**A Helical Binder on a DUF2019 Domain: Following the Mutations**

The surface our binder covers is a run of target helices plus one short loop. Leucines and a valine form a greasy strip along the helices, acidic side chains and a lysine stand around it, and the loop holds up a phenylalanine between glycines. The target is a DUF2019 domain-containing protein from Blautia, and the binder is a small helical protein of 76 residues. Everything here, structures and outcomes alike, is computed; nothing has been tested at the bench.

The target sequence: MKSSSRELDDKFLSSGQENIRLAIALERFFELCPQDGALYGQYRDYLKKRFRPAMEKLIRARETENVKVLFGLAEVTSVQMDELLALAQKYGNTECVLWLLSKKEEQFGFGGKDMEL

The starting binder: SLSEEEIFDALLDLFERALARGGAESLRAVFREVMKDFRPNFDLEDFLRRAAAKGSPTSRRLDEAYLEVREEEKRQ

This is the structural model for those sequences.
């Protein structure tokens, strides 16, 4: 039995401490789906707003499936991609480095003129 | 978590896609990223030996690109 999803959600919505809100969001968001309505959207929007610290925590914890989910919700720029790669390298997260490199190749390429920018 | 074989396959696929997209320059760019992002926890020379042993059609191109990037770093 979870100690109370309602208690966590209430604390997320009322807390003024960003580190507490982030920890709750990282626990609760990945248990929800879009059909959970406004609550899903509030967690999603918060994690997108706090994207770098959220991704750092996920990468450090080796929560690679959750990294992929959150990545897919953001429009990651080339600069942000390089920041994520640096974080994955910092924590020795080889699986995440490989996945991010694959996404970088798909979205931006590696110095070729593919996609005619 | 990925097995050693899954890591090898994913990395080889990345290099093969880069080669197809942008040739030797793209291979060098991928090596620069990999050397920056994996080291010291990944043995690229072992990866290259395994690619050659498996008969990858790109293994010579990979070896050449790696040597060029390694020489670049030594001149830094």
């Amino acid at each position: 039995m979870k100690s109370s999803s309602r208690e966590l959600d209430d604390k997320f919505l009322s807390s003024g401490q960003e580190n507490i809100r982030l920890a709750i969001a990282l626990e609760r968001f990945f248990e929800l789906c879009p059909q959970d309505g406004a609550l899903y959207g509030q967690y999603r929007d918060y994690l997108k707003k706090r994207f770098r610290p959220a991704m750092e925590k996920l990468i450090r914890a080796r929560e690679t499936e959750n990294v992929k989910v959150l990545f897919g919700l953001a429009e990651v720029t080339s600069v942000q991609m390089d920041e994520l790669l640096a974080l994955a390298q910092k924590y020795g997260n080889t699986e995440c480095v490989l996945w991010l490199l694959s996404k970088k190749e798909e979205q931006f390429g590696f110095g070729g003129k593919d996609m005619e920018l | 978590s990925l097995s050693e074989e899954e890591i090898f396959d994913a990395l080889l696929d990345l290099f093969e896609r880069a080669l197809a997209r942008g040739g030797a320059e793209s291979l060098r760019a991928v090596f620069r990223e990999v050397m920056k992002d994996f080291r010291p926890n990944f043995d690229l020379e072992d990866f290259l030996r395994r690619a050659a042993a498996k008969g990858s059609p790109t293994s010579r191109r990979l070896d050449e690109a790696y040597l060029e990037v390694r020489e670049e770093e030594k001149r830094q």

In the starting model, the binder's first helix laid I7, L11 and L14 against the target's L98 and L101, while R17 and R21 met the target's E105. Its second helix set A29 and V30 against the target's F110, E33 beside K104, and F38 among T94, V97, L98 and L101. Each candidate below changed the running best, which at the outset was this starting design.

1. The first candidate carried V to A at position 30, in the binder's second helix. This mutation was predicted to be a large improvement, and it became the running best. V30 had packed against the target's F110, and A30 still did. Around it, the binder's L14 and A18 now reached F110 too, and A10 met L98. A plausible reading is that the smaller side chain let the helices settle closer to the phenylalanine.

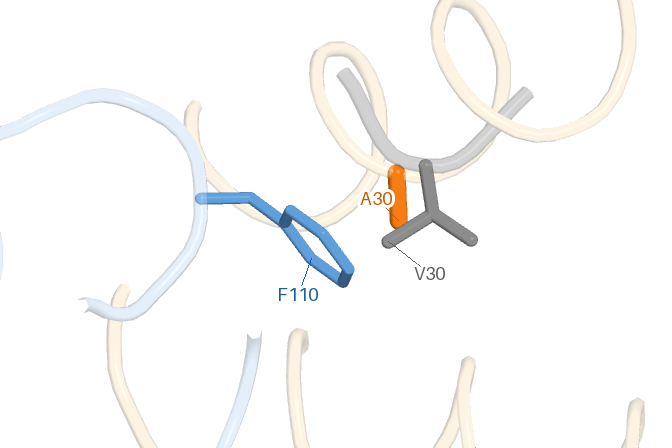
V to A at position 30, beside the target's F110, with the old side chain in gray, the new one in orange and the target in blue. Dashes in these pictures mark polar contacts in a single prediction; a bond that most other predictions lack is treated as absent in the text.

2. Next came F to L at position 38, further along the second helix. On the matter of this mutation, binding was predicted to be about unaffected, so the running best stayed. F38 had packed on the target's T94, V97, L98 and L101; L38 kept all but L101. The binder's N41 and the backbone of R39 gained hydrogen bonds to Q89, while A10 let go of L98. Leucine is smaller but still greasy, which probably explains why so little changed.

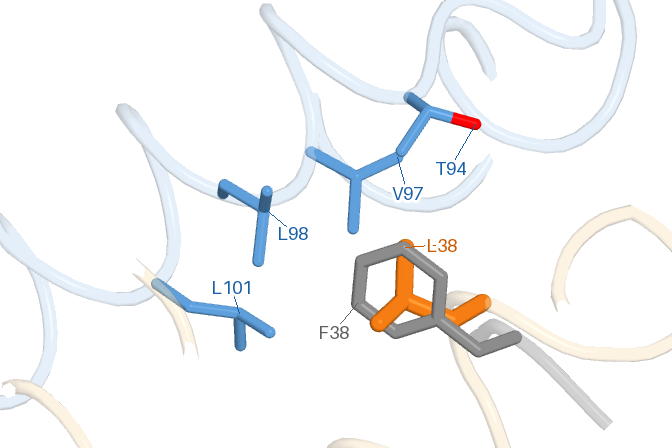
F to L at position 38, with the target's T94, V97, L98 and L101.

3. The third candidate combined R to S at position 17, A to M at position 30 and E to W at position 33. For this variant, the predicted affinity declined by a wide margin, and it was set aside. R17 had bridged to the target's E105 and hydrogen-bonded to S102; S17 kept only a hydrogen bond to E105. M30 still touched F110. W33 packed on V97, L101 and M115, but the salt bridge from E33 to K104 was gone. Losing two charge pairings at once is a likely contributor, though the three mutations cannot be separated here.

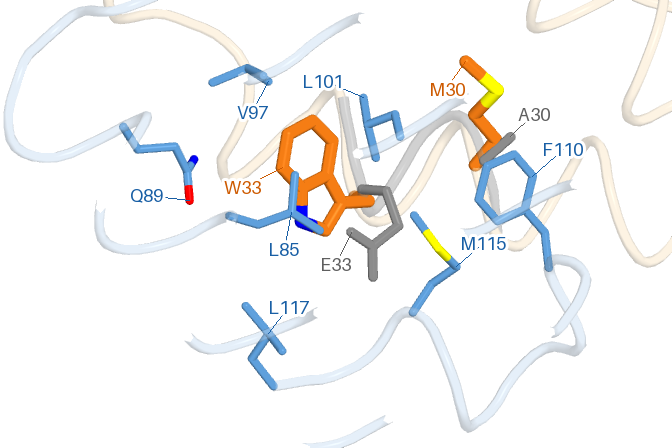
E to W at position 33 and A to M at position 30, with target residues including V97, L101, F110 and M115.

4. Then R to E at position 21, E to G at position 25 and K to R at position 36, together. Scored against the target, this variant showed a large predicted loss in affinity, and the running best held. R21 had formed a salt bridge with the target's E105 and hydrogen bonds to the backbone of E105 and E106. E21 put a negative charge near that same E105, and repulsion between them probably hurt. G25 made only glancing contacts, as E25 had. R36 gained a backbone hydrogen bond to Q89 but sat near the like-charged K104. The shares of the three remain unknown.

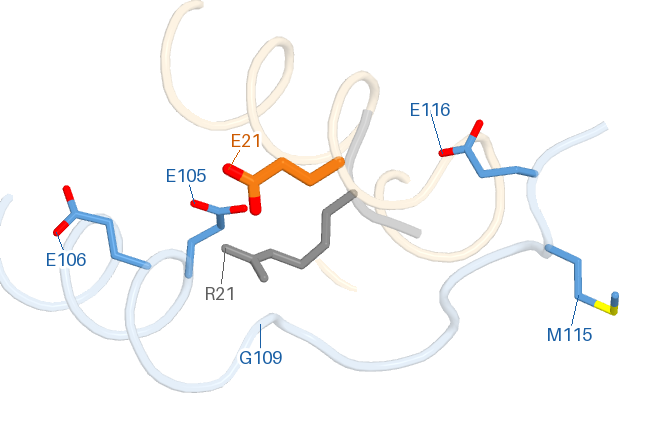
R to E at position 21, with target residues including E105, E106 and G109.

5. The fifth candidate had V to A at position 34, on the second helix. After this mutation, the affinity for the target was predicted to be lower, and the running best did not move. V34 had only grazed the target's L101, and A34 lost even that. A little greasy contact went missing, but so slight a touch does not fully account for the result.

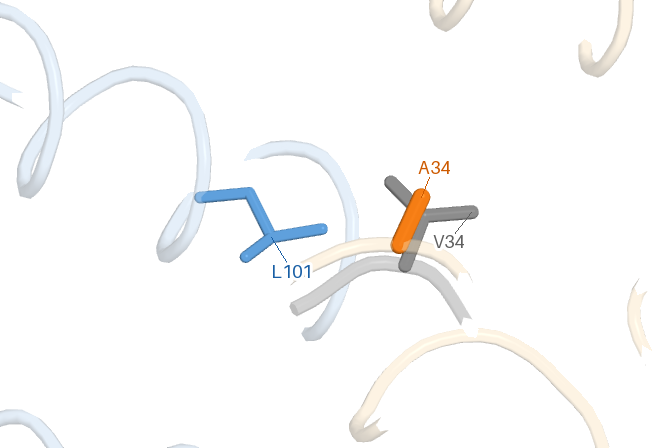
V to A at position 34, near the target's L101.

6. Position 14, in the middle of the first helix, went from L to M. Relative to the running best, this mutation probably bound far worse, and it was not kept. L14 had packed on the target's L101, E105 and F110. M14 held L101 and F110 but lost E105, and the neighboring A18 dropped its contact with F110. Both side chains are greasy, so polarity is not the issue; the difference in shape may be.

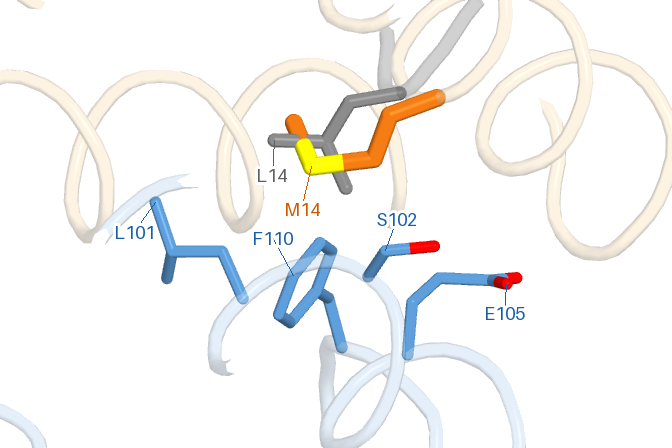
L to M at position 14, with the target's L101, S102, E105 and F110.

7. Now three mutations on the second helix: E to A at position 25, E to D at position 33 and D to R at position 37. The set was likely an improvement, a plain one by prediction, and it became the running best. E25 had barely brushed the target's D114, and A25 touched nothing steadily. D33 preserved the salt bridge to K104 and packed on L101 and F110. D37 had made only loose contacts; R37 formed a salt bridge with D82, a hydrogen bond to Q89 and packing on L85. Opposite charges at R37 and D82 offer a reasonable explanation, but no single mutation can claim the gain.

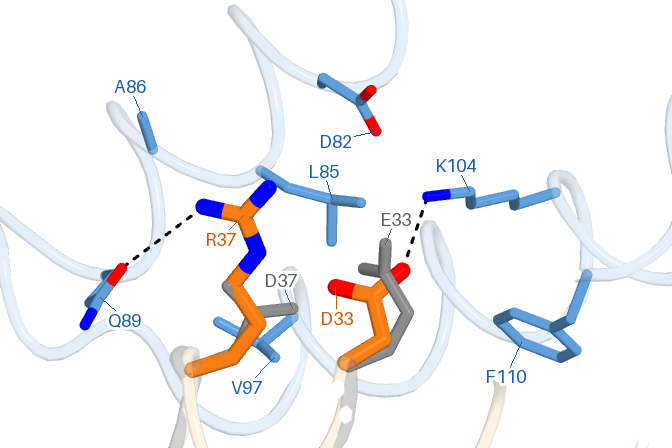
E to D at position 33 and D to R at position 37, with target residues including D82, L85, Q89 and K104.

8. The eighth candidate put V at position 30 in place of A, on the new background. On the matter of this mutation, binding was predicted to suffer badly, so A30 stayed. V30 still packed on the target's F110, just as A30 had. The losses were nearby: L14 left F110, R17 no longer packed on E105, and R21 gave up its hydrogen bond to the E105 backbone. The extra bulk probably disturbed these neighbors, in keeping with the first candidate.

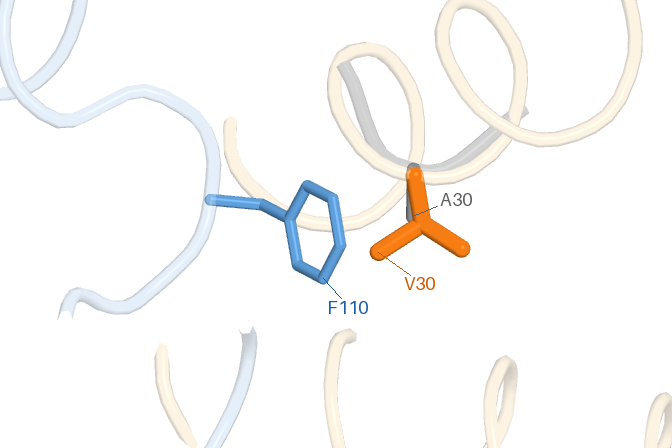
A to V at position 30, beside the target's F110.

9. Three mutations followed beyond the second helix: P to G at position 40, in a loop, with L to F at position 44 and D to R at position 46, both in the third helix. For this variant, the predicted affinity held about steady, and the running best was unchanged. None of the three positions touched the target before or after. With no contacts to gain or lose, a quiet result is unsurprising.

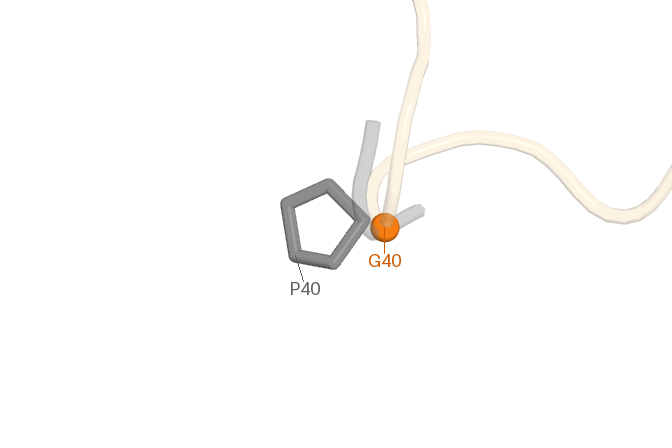
P to G at position 40, with no target residue close enough to be drawn.

10. Position 14 came up again, this time L to F. Scored against the target, the variant showed a predicted loss in affinity, and L14 remained. F14 packed on L98, L101, S102 and F110, but no longer on E105. The backbones of L2 and R39 gained hydrogen bonds to E95 and Q89. Against that, I7 lost T94 and L98, and R17 lost its packing on E105. The larger ring may have pushed its neighbors aside, so more contacts at one position did not mean a better interface.

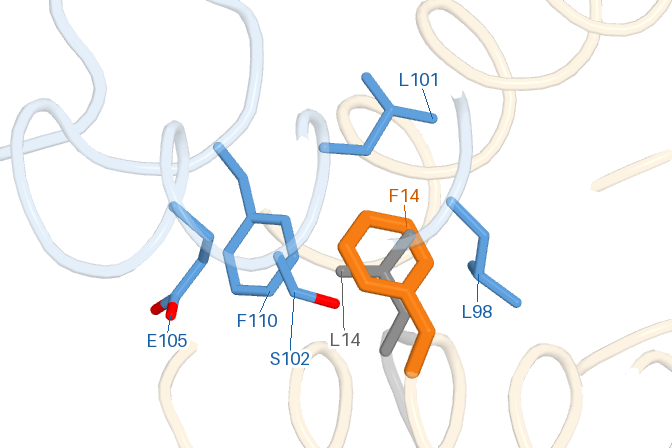
L to F at position 14, with the target's L98, L101, S102, E105 and F110.

11. The next candidate had E to D at position 4, early in the first helix. After this mutation, the affinity for the target was predicted to be about the same, and the running best stood. Neither side chain made steady contact with the target, and both carry a negative charge. There was little here for the interface to notice.

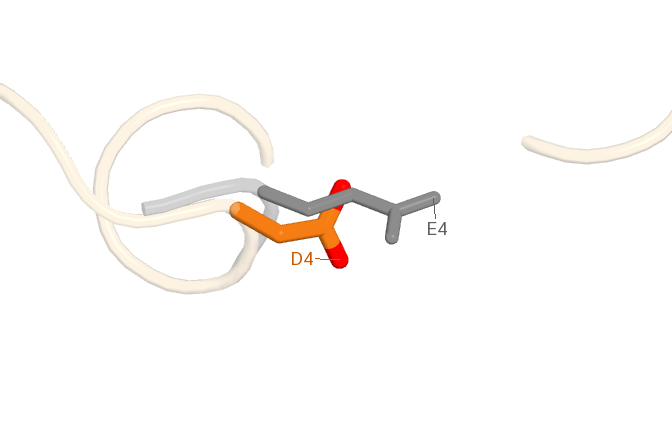
E to D at position 4, with no target residue close enough to be drawn.

12. Then A to E at position 10, S to D at position 26 and R to F at position 37. Relative to the running best, this set probably bound about the same, and it was not carried forward. A10 had packed on the target's L98, which E10 barely touched. D26 gained a hydrogen bond to the backbone of G112. F37 gave up the salt bridge to D82 and the hydrogen bond to Q89, packing instead on D82, L85 and A86. Gains and losses may have offset each other, which also means the R37 salt bridge has not been shown to be essential.

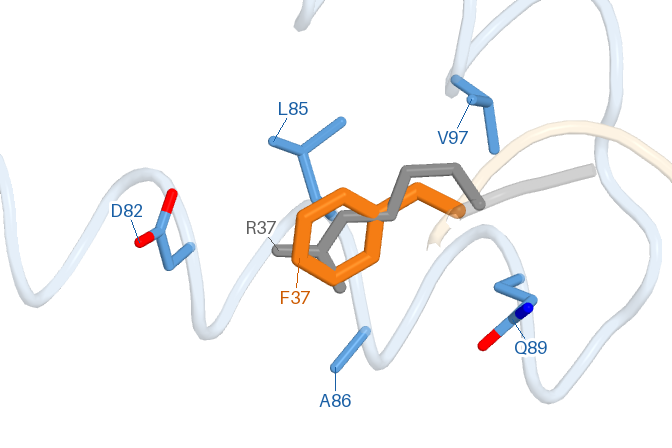
R to F at position 37, with target residues including D82, L85, A86 and Q89.

13. Position 17, on the first helix, went from R to Y, alone. This was likely a serious setback by prediction, and R17 stayed. R17 had bridged to the target's E105 and hydrogen-bonded to S102. Y17 only packed on E105, and R21 lost its packing there as well. Tyrosine carries no positive charge to pair with the glutamate, which is probably the heart of it.

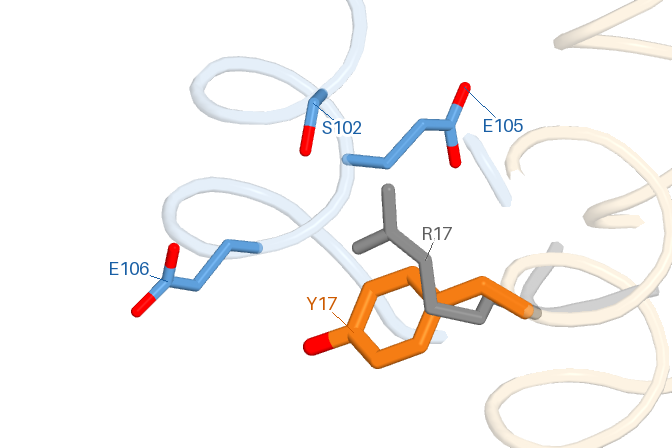
R to Y at position 17, with the target's S102, E105 and E106.

14. The next set was D to E at position 33, F to L at position 38 and N to V at position 41. On the matter of these mutations, binding was predicted to be about unaffected, and the running best held. E33 kept the salt bridge to K104 and the packing on L101 and F110. L38 kept V97 and L98 but lost T94, which V41 now grazed. I7, A10 and L11 each lost a contact. Keeping the acid at 33 and a greasy side chain at 38 probably softened the changes.

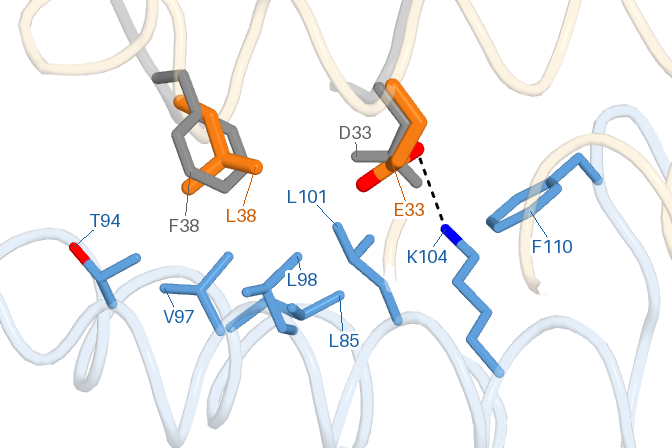
D to E at position 33 and F to L at position 38, with target residues including V97, L98, K104 and F110.

15. R to Y at position 17 returned, now with L to K at position 2 and L to S at position 11. For this variant, the predicted affinity declined sharply, and it was dropped. L2 had packed on the target's E95, L11 on L98, and R17 had held E105 and S102. The model of the new complex was too uncertain to read replacement contacts from. Two greasy side chains and a useful positive charge had gone at once, a likely source of trouble, but their shares cannot be split.

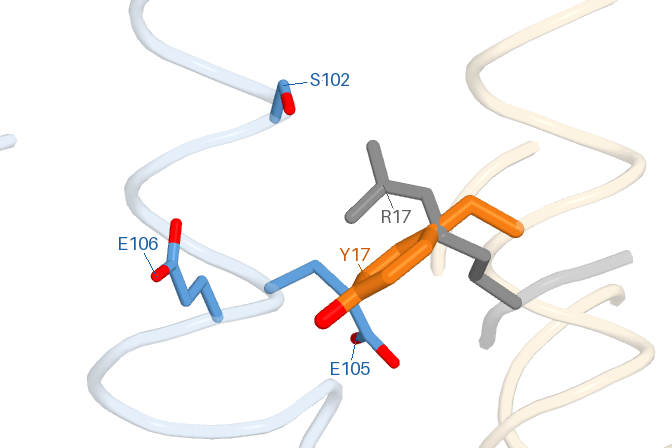
R to Y at position 17, with the target's S102, E105 and E106.

16. P to G at position 40 was then made by itself. Scored against the target, it gave about no predicted change in affinity, and the running best remained. This loop position met no target residue with either side chain, so the interface had no evident reason to respond.

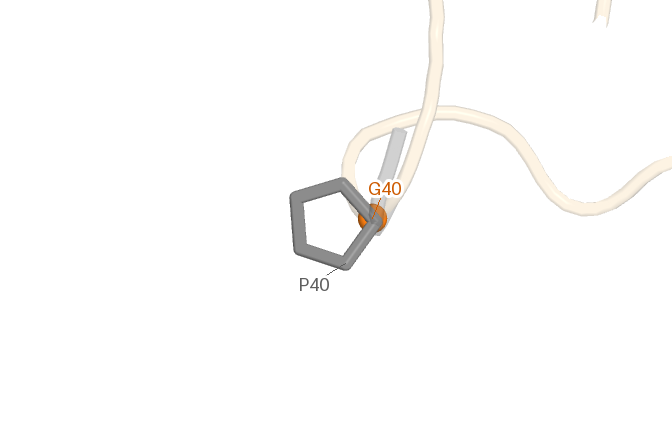
P to G at position 40, with no target residue close enough to be drawn.

17. R to K at position 17, A to V at position 18 and R to N at position 37 came together. After these mutations, the affinity for the target was predicted to be lower, and the running best was kept. K17 barely touched E105 and lost S102. V18 packed on E105 as well as F110. N37 lost the salt bridge to D82, keeping Q89 through a backbone hydrogen bond and packing. Lysine has the right charge for E105, but here it did not recover arginine's contacts; that may have contributed, alongside the other two changes.

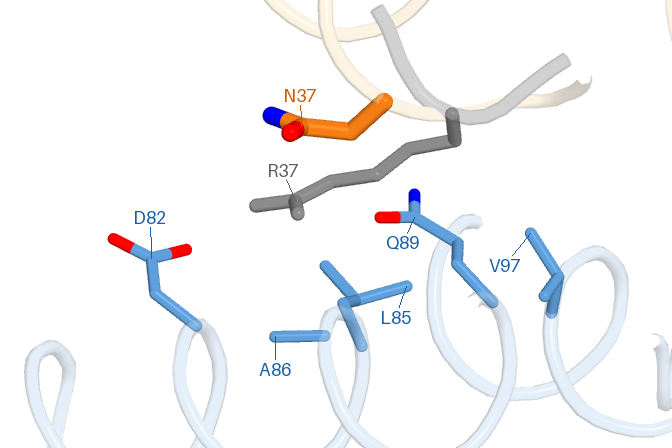
R to N at position 37, with target residues including D82, L85 and Q89.

The overall best was therefore the seventh candidate: the starting design with A25, A30, D33 and R37. Its predicted affinity was far better than that of the start.

The best design: SLSEEEIFDALLDLFERALARGGAASLRAAFRDVMKRFRPNFDLEDFLRRAAAKGSPTSRRLDEAYLEVREEEKRQ

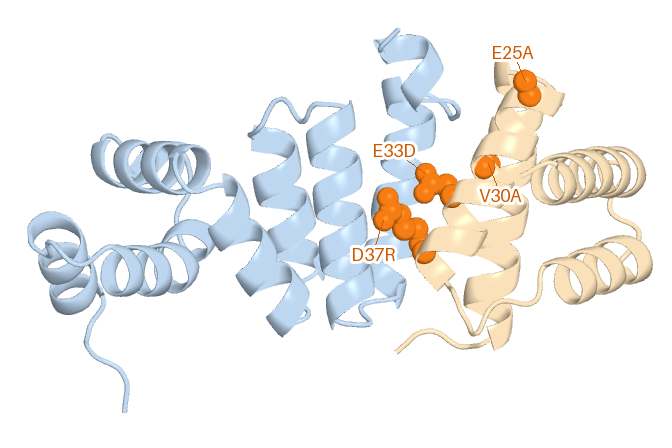
The whole complex, target in pale blue and binder in pale orange, with the side chains that differ from the start as orange spheres.

So what does this target want from a binder? The predictions favor a small residue at position 30, against F110: alanine beat valine in both directions. They favor leucine at position 14, where methionine and phenylalanine both fell short. At position 17 they favor arginine, facing E105 and S102; tyrosine alone was much worse, and serine and lysine appeared only in losing sets. Arginine at 21 also looks suited to E105, though its replacement by glutamate was never isolated.

An acid at 33 fits K104, with aspartate and glutamate both tolerated in the sets tried. Position 38 needs a greasy side chain, but leucine seems to serve about as well as phenylalanine. Arginine at 37 can pair with D82, yet its value remains uncertain. Valine at 34 is worth keeping, even with little contact to explain why.

The things to avoid are extra bulk at 30, negative charge near E105, and judging a mutation by its own contacts alone. Several predicted losses came with contacts slipping at neighboring residues.